# Nanobody mutations against a MerR family transcriptional regulator

The target is a bacterial MerR family transcriptional regulator.

Target sequence: MADDTLFDRPVYVISVAAELASMHPQTLRMYERRGLVAPRRLPNNRRMYSQQDLERLRRIQELTEIGLNLAGVERVLELEHLVASLQADMERLRAEMEEAARRFRKEVQRVEQSHRHDLVPVGSAAVIALRRRTGGGER

Starting nanobody, numbered sequentially: QVQLVESGGGLVQPRGSLRLSCAASGFTLSSYNVSWYRQAPGKEREMVSTINRNGWLINYSDSVKGRFTISRDNAKNTVYLHMNSLKPEDTAVYYCNAADDDDEPWGQGTQVTVSS

In silico complex, binder last:
Amino acid sequence: MADDTLFDRPVYVISVAAELASMHPQTLRMYERRGLVAPRRLPNNRRMYSQQDLERLRRIQELTEIGLNLAGVERVLELEHLVASLQADMERLRAEMEEAARRFRKEVQRVEQSHRHDLVPVGSAAVIALRRRTGGGER
Amino acid sequence: QVQLVESGGGLVQPRGSLRLSCAASGFTLSSYNVSWYRQAPGKEREMVSTINRNGWLINYSDSVKGRFTISRDNAKNTVYLHMNSLKPEDTAVYYCNAADDDDEPWGQGTQVTVSS
């Protein structure tokens, strides 16, 4: 909670964010317009950047440095998001399958123990009544 | 004329759902990032959610995360805010904005009222 809150917290005005990213403020505004970064806005409509936003800006720089134009950067970032989402989905499914397998093994063990210890566990009241008659030796 | 029209607000019971619409006329919304804001009586306008023009970069405020979903349908020139598990605290006028400039005007908004 604290780390996610701090990492996503909007703390930098555009001039500071631009300085930290080694970019001109107009470059940050252009990236926002293209949908590559989405700073939050305070009530006075001031742009505020988070640490997460700064890391995205650095990623954009890395991609432009290897020769992508901004259309290419846009496409790569979109694909990276899709990959991360699919990986998260796969991990969630994997954890669910492991939990289901664990529950299944536990149920199998319960059935095996029931088989060993009790011939009529559901009919305990009926079995008790039957035992009482049998144990009474009245007949 | 060039305008954004918010709609879909209304009176709803707590834990209910609403879907707000932000429809553009006179221009193509697919080239713009869209944000939803809300303003409760006596409070400052606050950002609720954003979606970038391609639909993949989405943010929510902490107060609505997990309950609200923003989406866009560029073929219908519209952005939606699906609101679930509504609380009295969500009562406000909701605005959408296609910000590409600091001077972008606000629409009239749509009132959402969550009664108890």

All structures and binding effects here are computational predictions, with no experimental measurements behind them.

## 1. W to Y at position 56

Mutating W to Y at position 56, in the binder's CDR2, is predicted to be strongly deleterious relative to the starting design, which remains the reference. W56 lies against target helix residues L77, E78 and H81, whereas the mutant cannot be placed reliably on the target. The smaller ring probably covers too little of this surface.

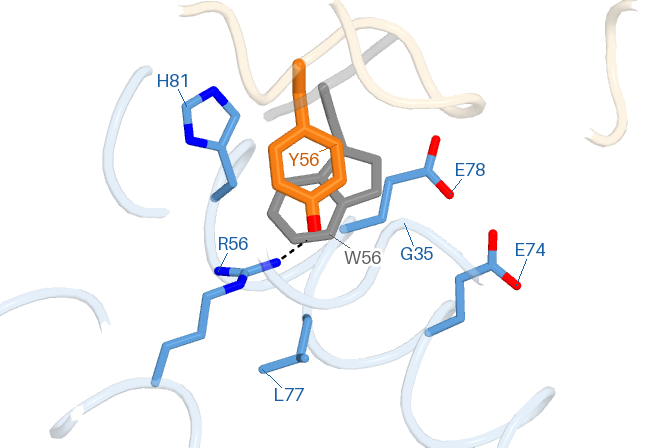
W to Y at position 56, with the old side chain gray, the new one orange and target residues, including L77, E78 and H81, blue. These views use one predicted model apiece and draw its polar contacts as dashes; some don't hold up in repeat predictions, and the text doesn't count them.

## 2. R to A at position 53

R to A at position 53, also in CDR2, is predicted to be highly deleterious and is dropped. R53 forms a salt bridge with target E74 and, despite their like charges, rests against target R34 and hydrogen-bonds to its backbone. Alanine has neither the reach nor the charge for this, which may explain why no dependable complex emerges.

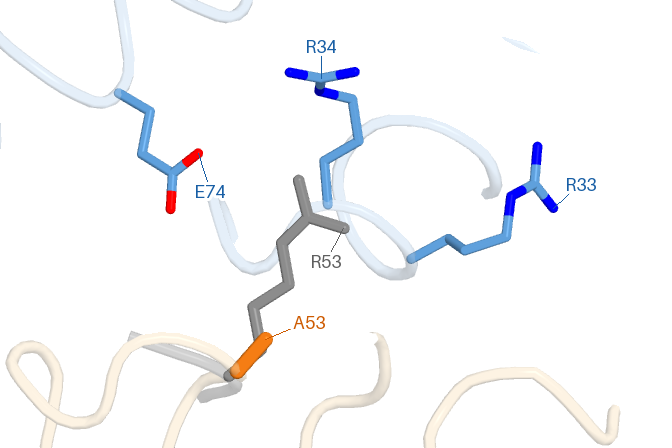
R to A at position 53, beside target R33, R34 and E74.

## 3. N to R at position 54

The CDR2 mutation N to R at position 54 is predicted to be beneficial, and this mutant becomes the reference. N54 only grazes target R34, E74 and E78. Arginine lies along both glutamates and forms a salt bridge with E78, so a long, positive side chain appears to suit this acidic patch.

Elsewhere, binder N33 gains a hydrogen bond to the target's R33 backbone and binder D62 pairs with target R40. Framework residues Y37 and E44 lose contact with target R41 and P43, respectively.

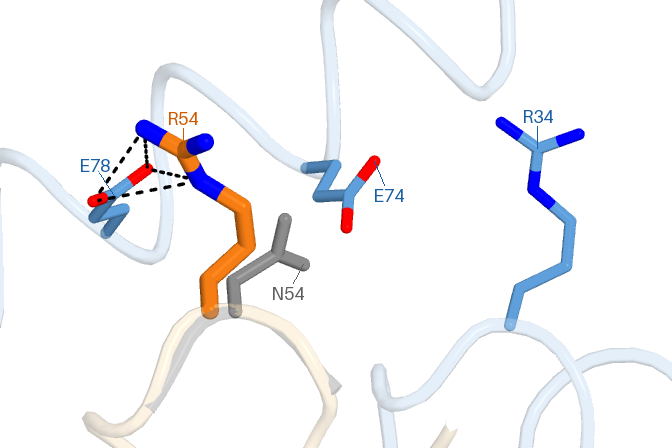
N to R at position 54, with target R34, E74 and E78.

## 4. W to Q at position 56

A strongly deleterious effect is predicted for W to Q at position 56, so the reference stands. The model finds no convincing binding arrangement. With tyrosine also failing, the target surface at L77, E78 and H81 seems to need tryptophan's broad ring system.

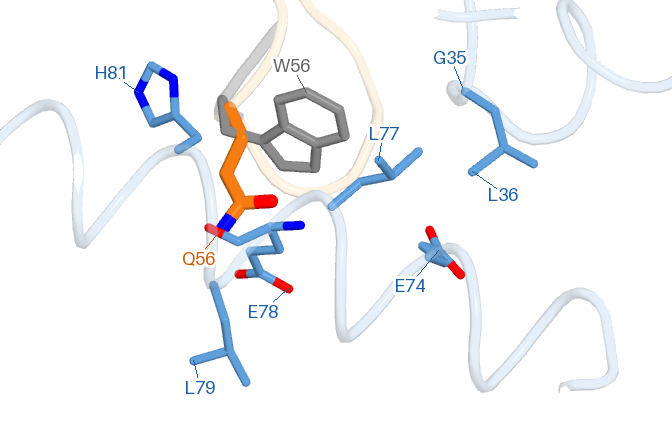
W to Q at position 56, overlaid on the reference pose near target L77, E78 and H81.

## 5. N to L at position 59

Changing N to L at position 59, in CDR2, is predicted to be beneficial and is carried forward. The binder trades a hydrogen bond to the target's A38 backbone for packing against target R40, whose side-chain carbons plausibly suit leucine. Binder E44 also regains target P43 and binder D102 forms a salt bridge with target R47, while binder L57 loses contact with target R56.

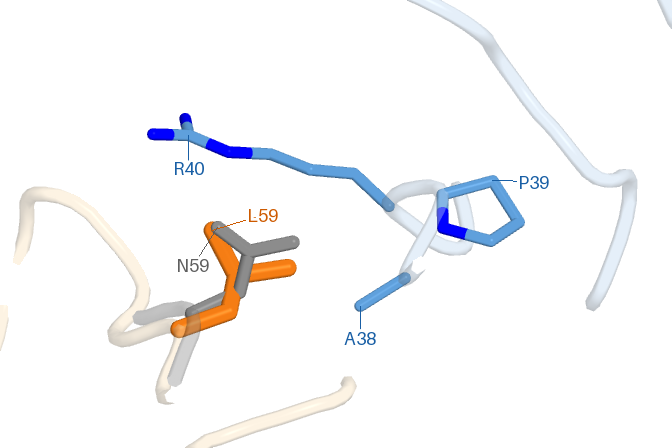
N to L at position 59, alongside target A38, P39 and R40.

## 6. D to E at position 101

In CDR3, D to E at position 101 is predicted to be neutral, and the reference keeps aspartate. D101 has no consistent target contact, and the longer glutamate merely brushes target R33. A new salt bridge between binder D102 and target R29 brings no evident advantage.

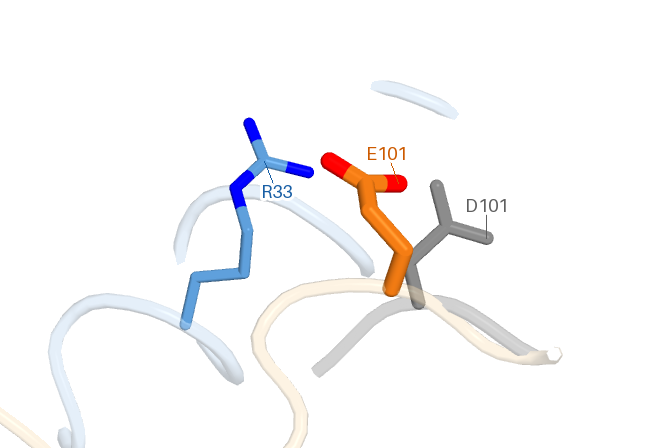
D to E at position 101, near target R33.

## 7. N to D at position 52

N to D at position 52, in CDR2, is predicted to be severely deleterious and is not kept. N52 sits against target loop residue G35 and hydrogen-bonds to its backbone, but the mutant has no reliable placement. Aspartate is similar in size, so the likely cause is its charge or the loss of the amide's hydrogen-bond donor.

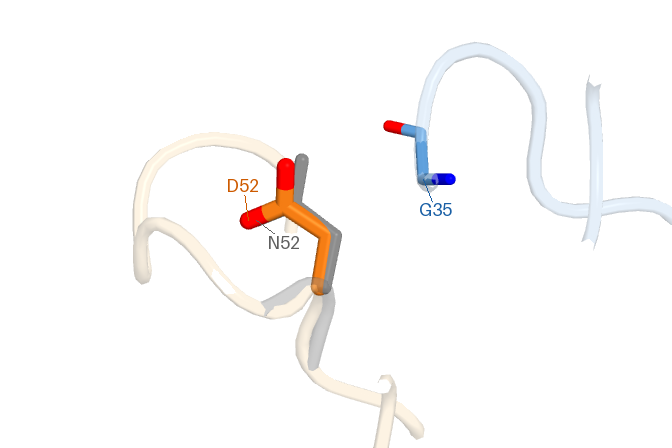
N to D at position 52, superimposed on the reference pose beside target G35.

## 8. R to L at position 53

The mutant with R to L at position 53 is set aside, as the change is predicted to be deleterious. Leucine still touches target R34 but gives up the hydrogen bond to its backbone and the salt bridge with target E74.

Binder R54 and W56 pick up polar contacts with E74, R54 shifts its packing from target E78 toward R75, and binder N33 loses its bond to target R33. This rearrangement apparently falls short of replacing arginine.

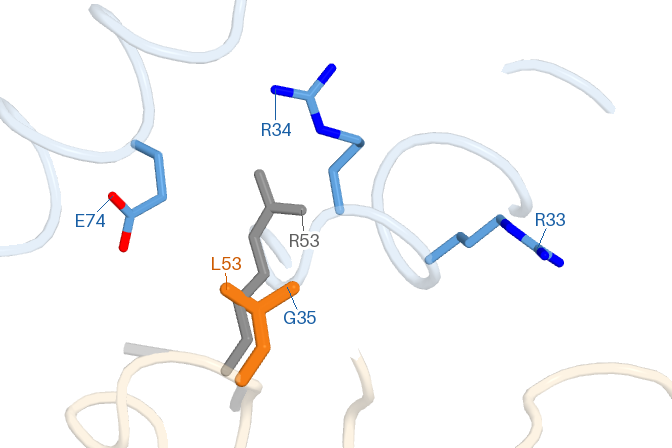
R to L at position 53, among target R33, R34, G35 and E74.

## 9. D to N at position 100

D to N at position 100, in CDR3, is predicted to be beneficial, giving a new reference. D100 lies against target R33, forms a salt bridge with it and makes a backbone hydrogen bond to target R47. N100 only skims R33, while its neighbour D101 now forms salt bridges with target R33 and R34.

That handover may account for the gain. However, binder D102 loses its salt bridges with target R41 and R47, and binder W56 loses a backbone hydrogen bond to target H81, so the contacts do not fully explain the result.

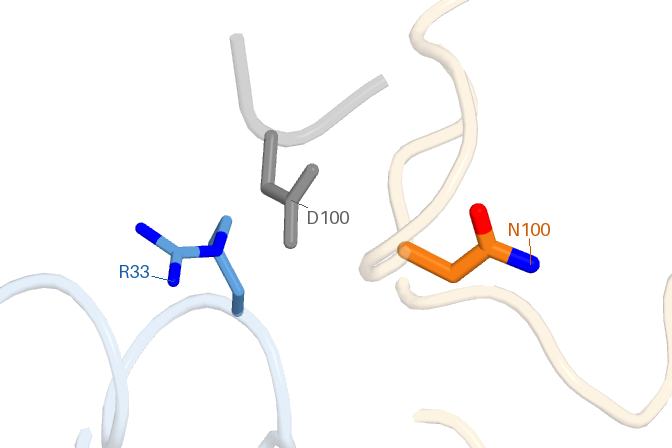
D to N at position 100 near target R33, with the previous binder overlaid on the new pose.

## 10. R to I at position 53

The prediction for R to I at position 53 is deleterious, and arginine stays. Isoleucine makes only glancing contact with target R33, R34 and G35, and has no salt bridge with E74. Binder D101 also loses its pairing with R34, although binder M47 gains contact with target R40. Together, the substitutions here suggest that nonpolar bulk only partly replaces arginine's length and charge.

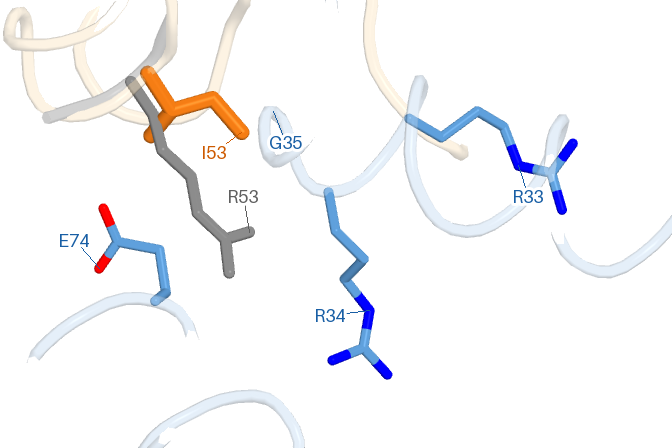
R to I at position 53, with target R33, R34, G35 and E74.

## 11. L to Q at position 57

Mutating L to Q at position 57, in CDR2, is predicted to be deleterious, leaving the reference unchanged. Glutamine retains leucine's contacts with target V37 and A38 and adds a hydrogen bond to target R56, which binder W56 now also touches. Target R33 loses its salt bridge with binder D101 but gains binder N100 and E104 as partners. The added contacts do not explain the decline, though a polar amide may be costly against nonpolar V37 and A38.

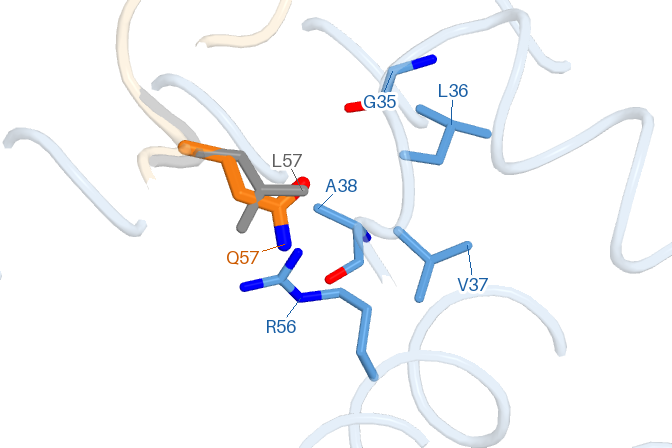
L to Q at position 57, near target V37, A38 and R56.

## 12. N to R at position 52

N to R at position 52 is predicted to be highly deleterious and is discarded. No trustworthy complex is obtained, possibly because arginine is too large for the space asparagine occupies against target G35. Neither charge tested is tolerated here.

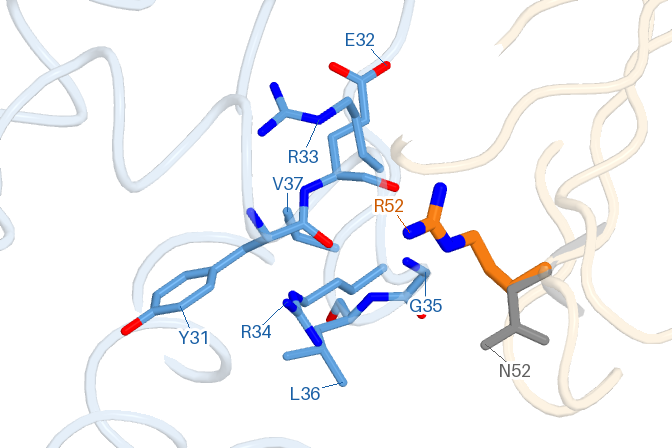
N to R at position 52, overlaid on the reference pose with target Y31 through V37.

## 13. L to D at position 57

For L to D at position 57, the predicted effect is strongly deleterious, and leucine is retained. The mutant lacks a well-defined binding mode. Aspartate would put a charge against target V37 and A38, presumably a greater penalty than glutamine's neutral amide.

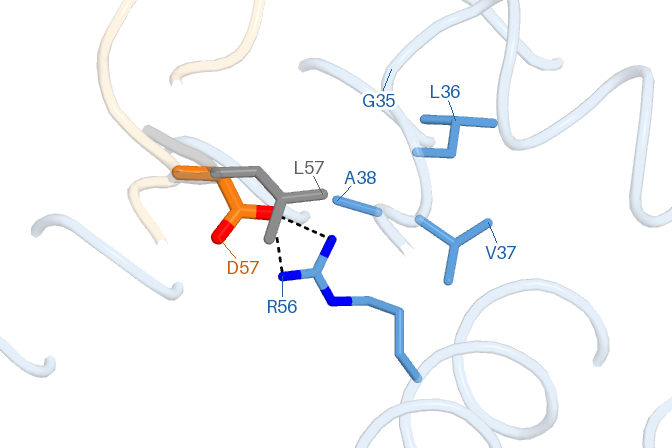
L to D at position 57, beside target V37, A38 and R56.

## 14. L to T at position 57

L to T at position 57 is predicted to be severely deleterious, so the reference holds. The model cannot settle this mutant on the target. Threonine is uncharged, but it may be too short and too polar to cover target V37 and A38 as leucine does.

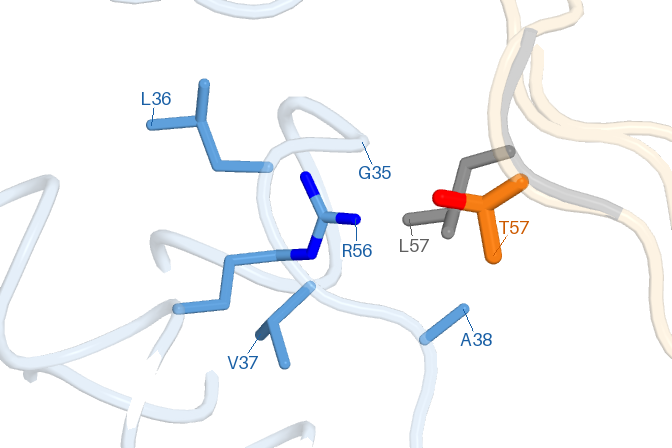
L to T at position 57, with target V37, A38 and R56.

## 15. L to I at position 57

Changing L to I at position 57 is predicted to be neutral and is not carried forward. Isoleucine keeps the contacts with target V37 and A38 and, along with binder W56, reaches target R56, while binder L59 loses target R40. Isoleucine branches at the same carbon as threonine, so size and nonpolar character seem to matter more here than branching.

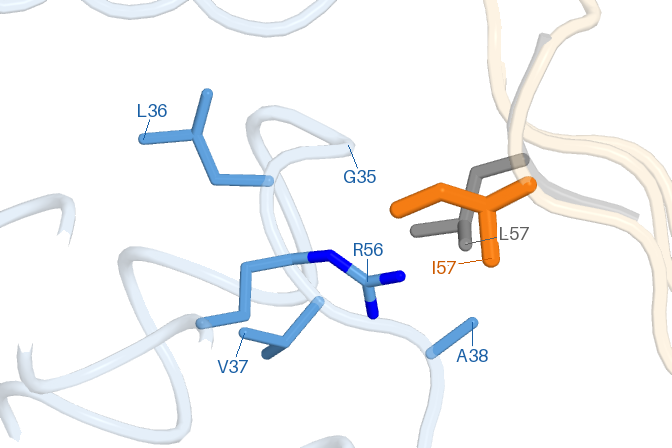
L to I at position 57, alongside target V37, A38 and R56.

## Final design and what the predictions favor

The best design is mutant 9, which combines N to R at position 54, N to L at position 59 and D to N at position 100. Together these mutations are predicted to be strongly beneficial relative to the start, and the interface is modelled with confidence.

Final sequence: QVQLVESGGGLVQPRGSLRLSCAASGFTLSSYNVSWYRQAPGKEREMVSTINRRGWLILYSDSVKGRFTISRDNAKNTVYLHMNSLKPEDTAVYYCNAANDDDEPWGQGTQVTVSS

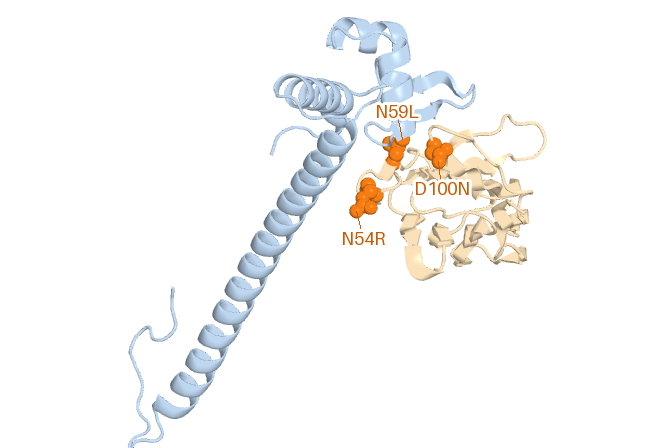
The final complex, with the target pale blue, the binder pale orange and the side chains that differ from the start as orange spheres.

The predictions favor an interface built around CDR2. It needs a small, neutral amide at 52 for the target's G35 backbone, tryptophan at 56 for target L77, E78 and H81, and leucine or isoleucine at 57 for target V37 and A38. Arginines at 53 and 54 complement target E74 and E78, and leucine at 59 suits target R40.

In CDR3, asparagine is favored over aspartate at 100, with an acidic residue at 101 facing target R33 and R34. Binder N33, M47, D62 and K65 also contact the target, but their importance is untested.

The changes to avoid are a charge at 52, a shorter nonpolar residue at 53, a smaller side chain at 56, and a polar or charged residue at 57, even one that adds a hydrogen bond.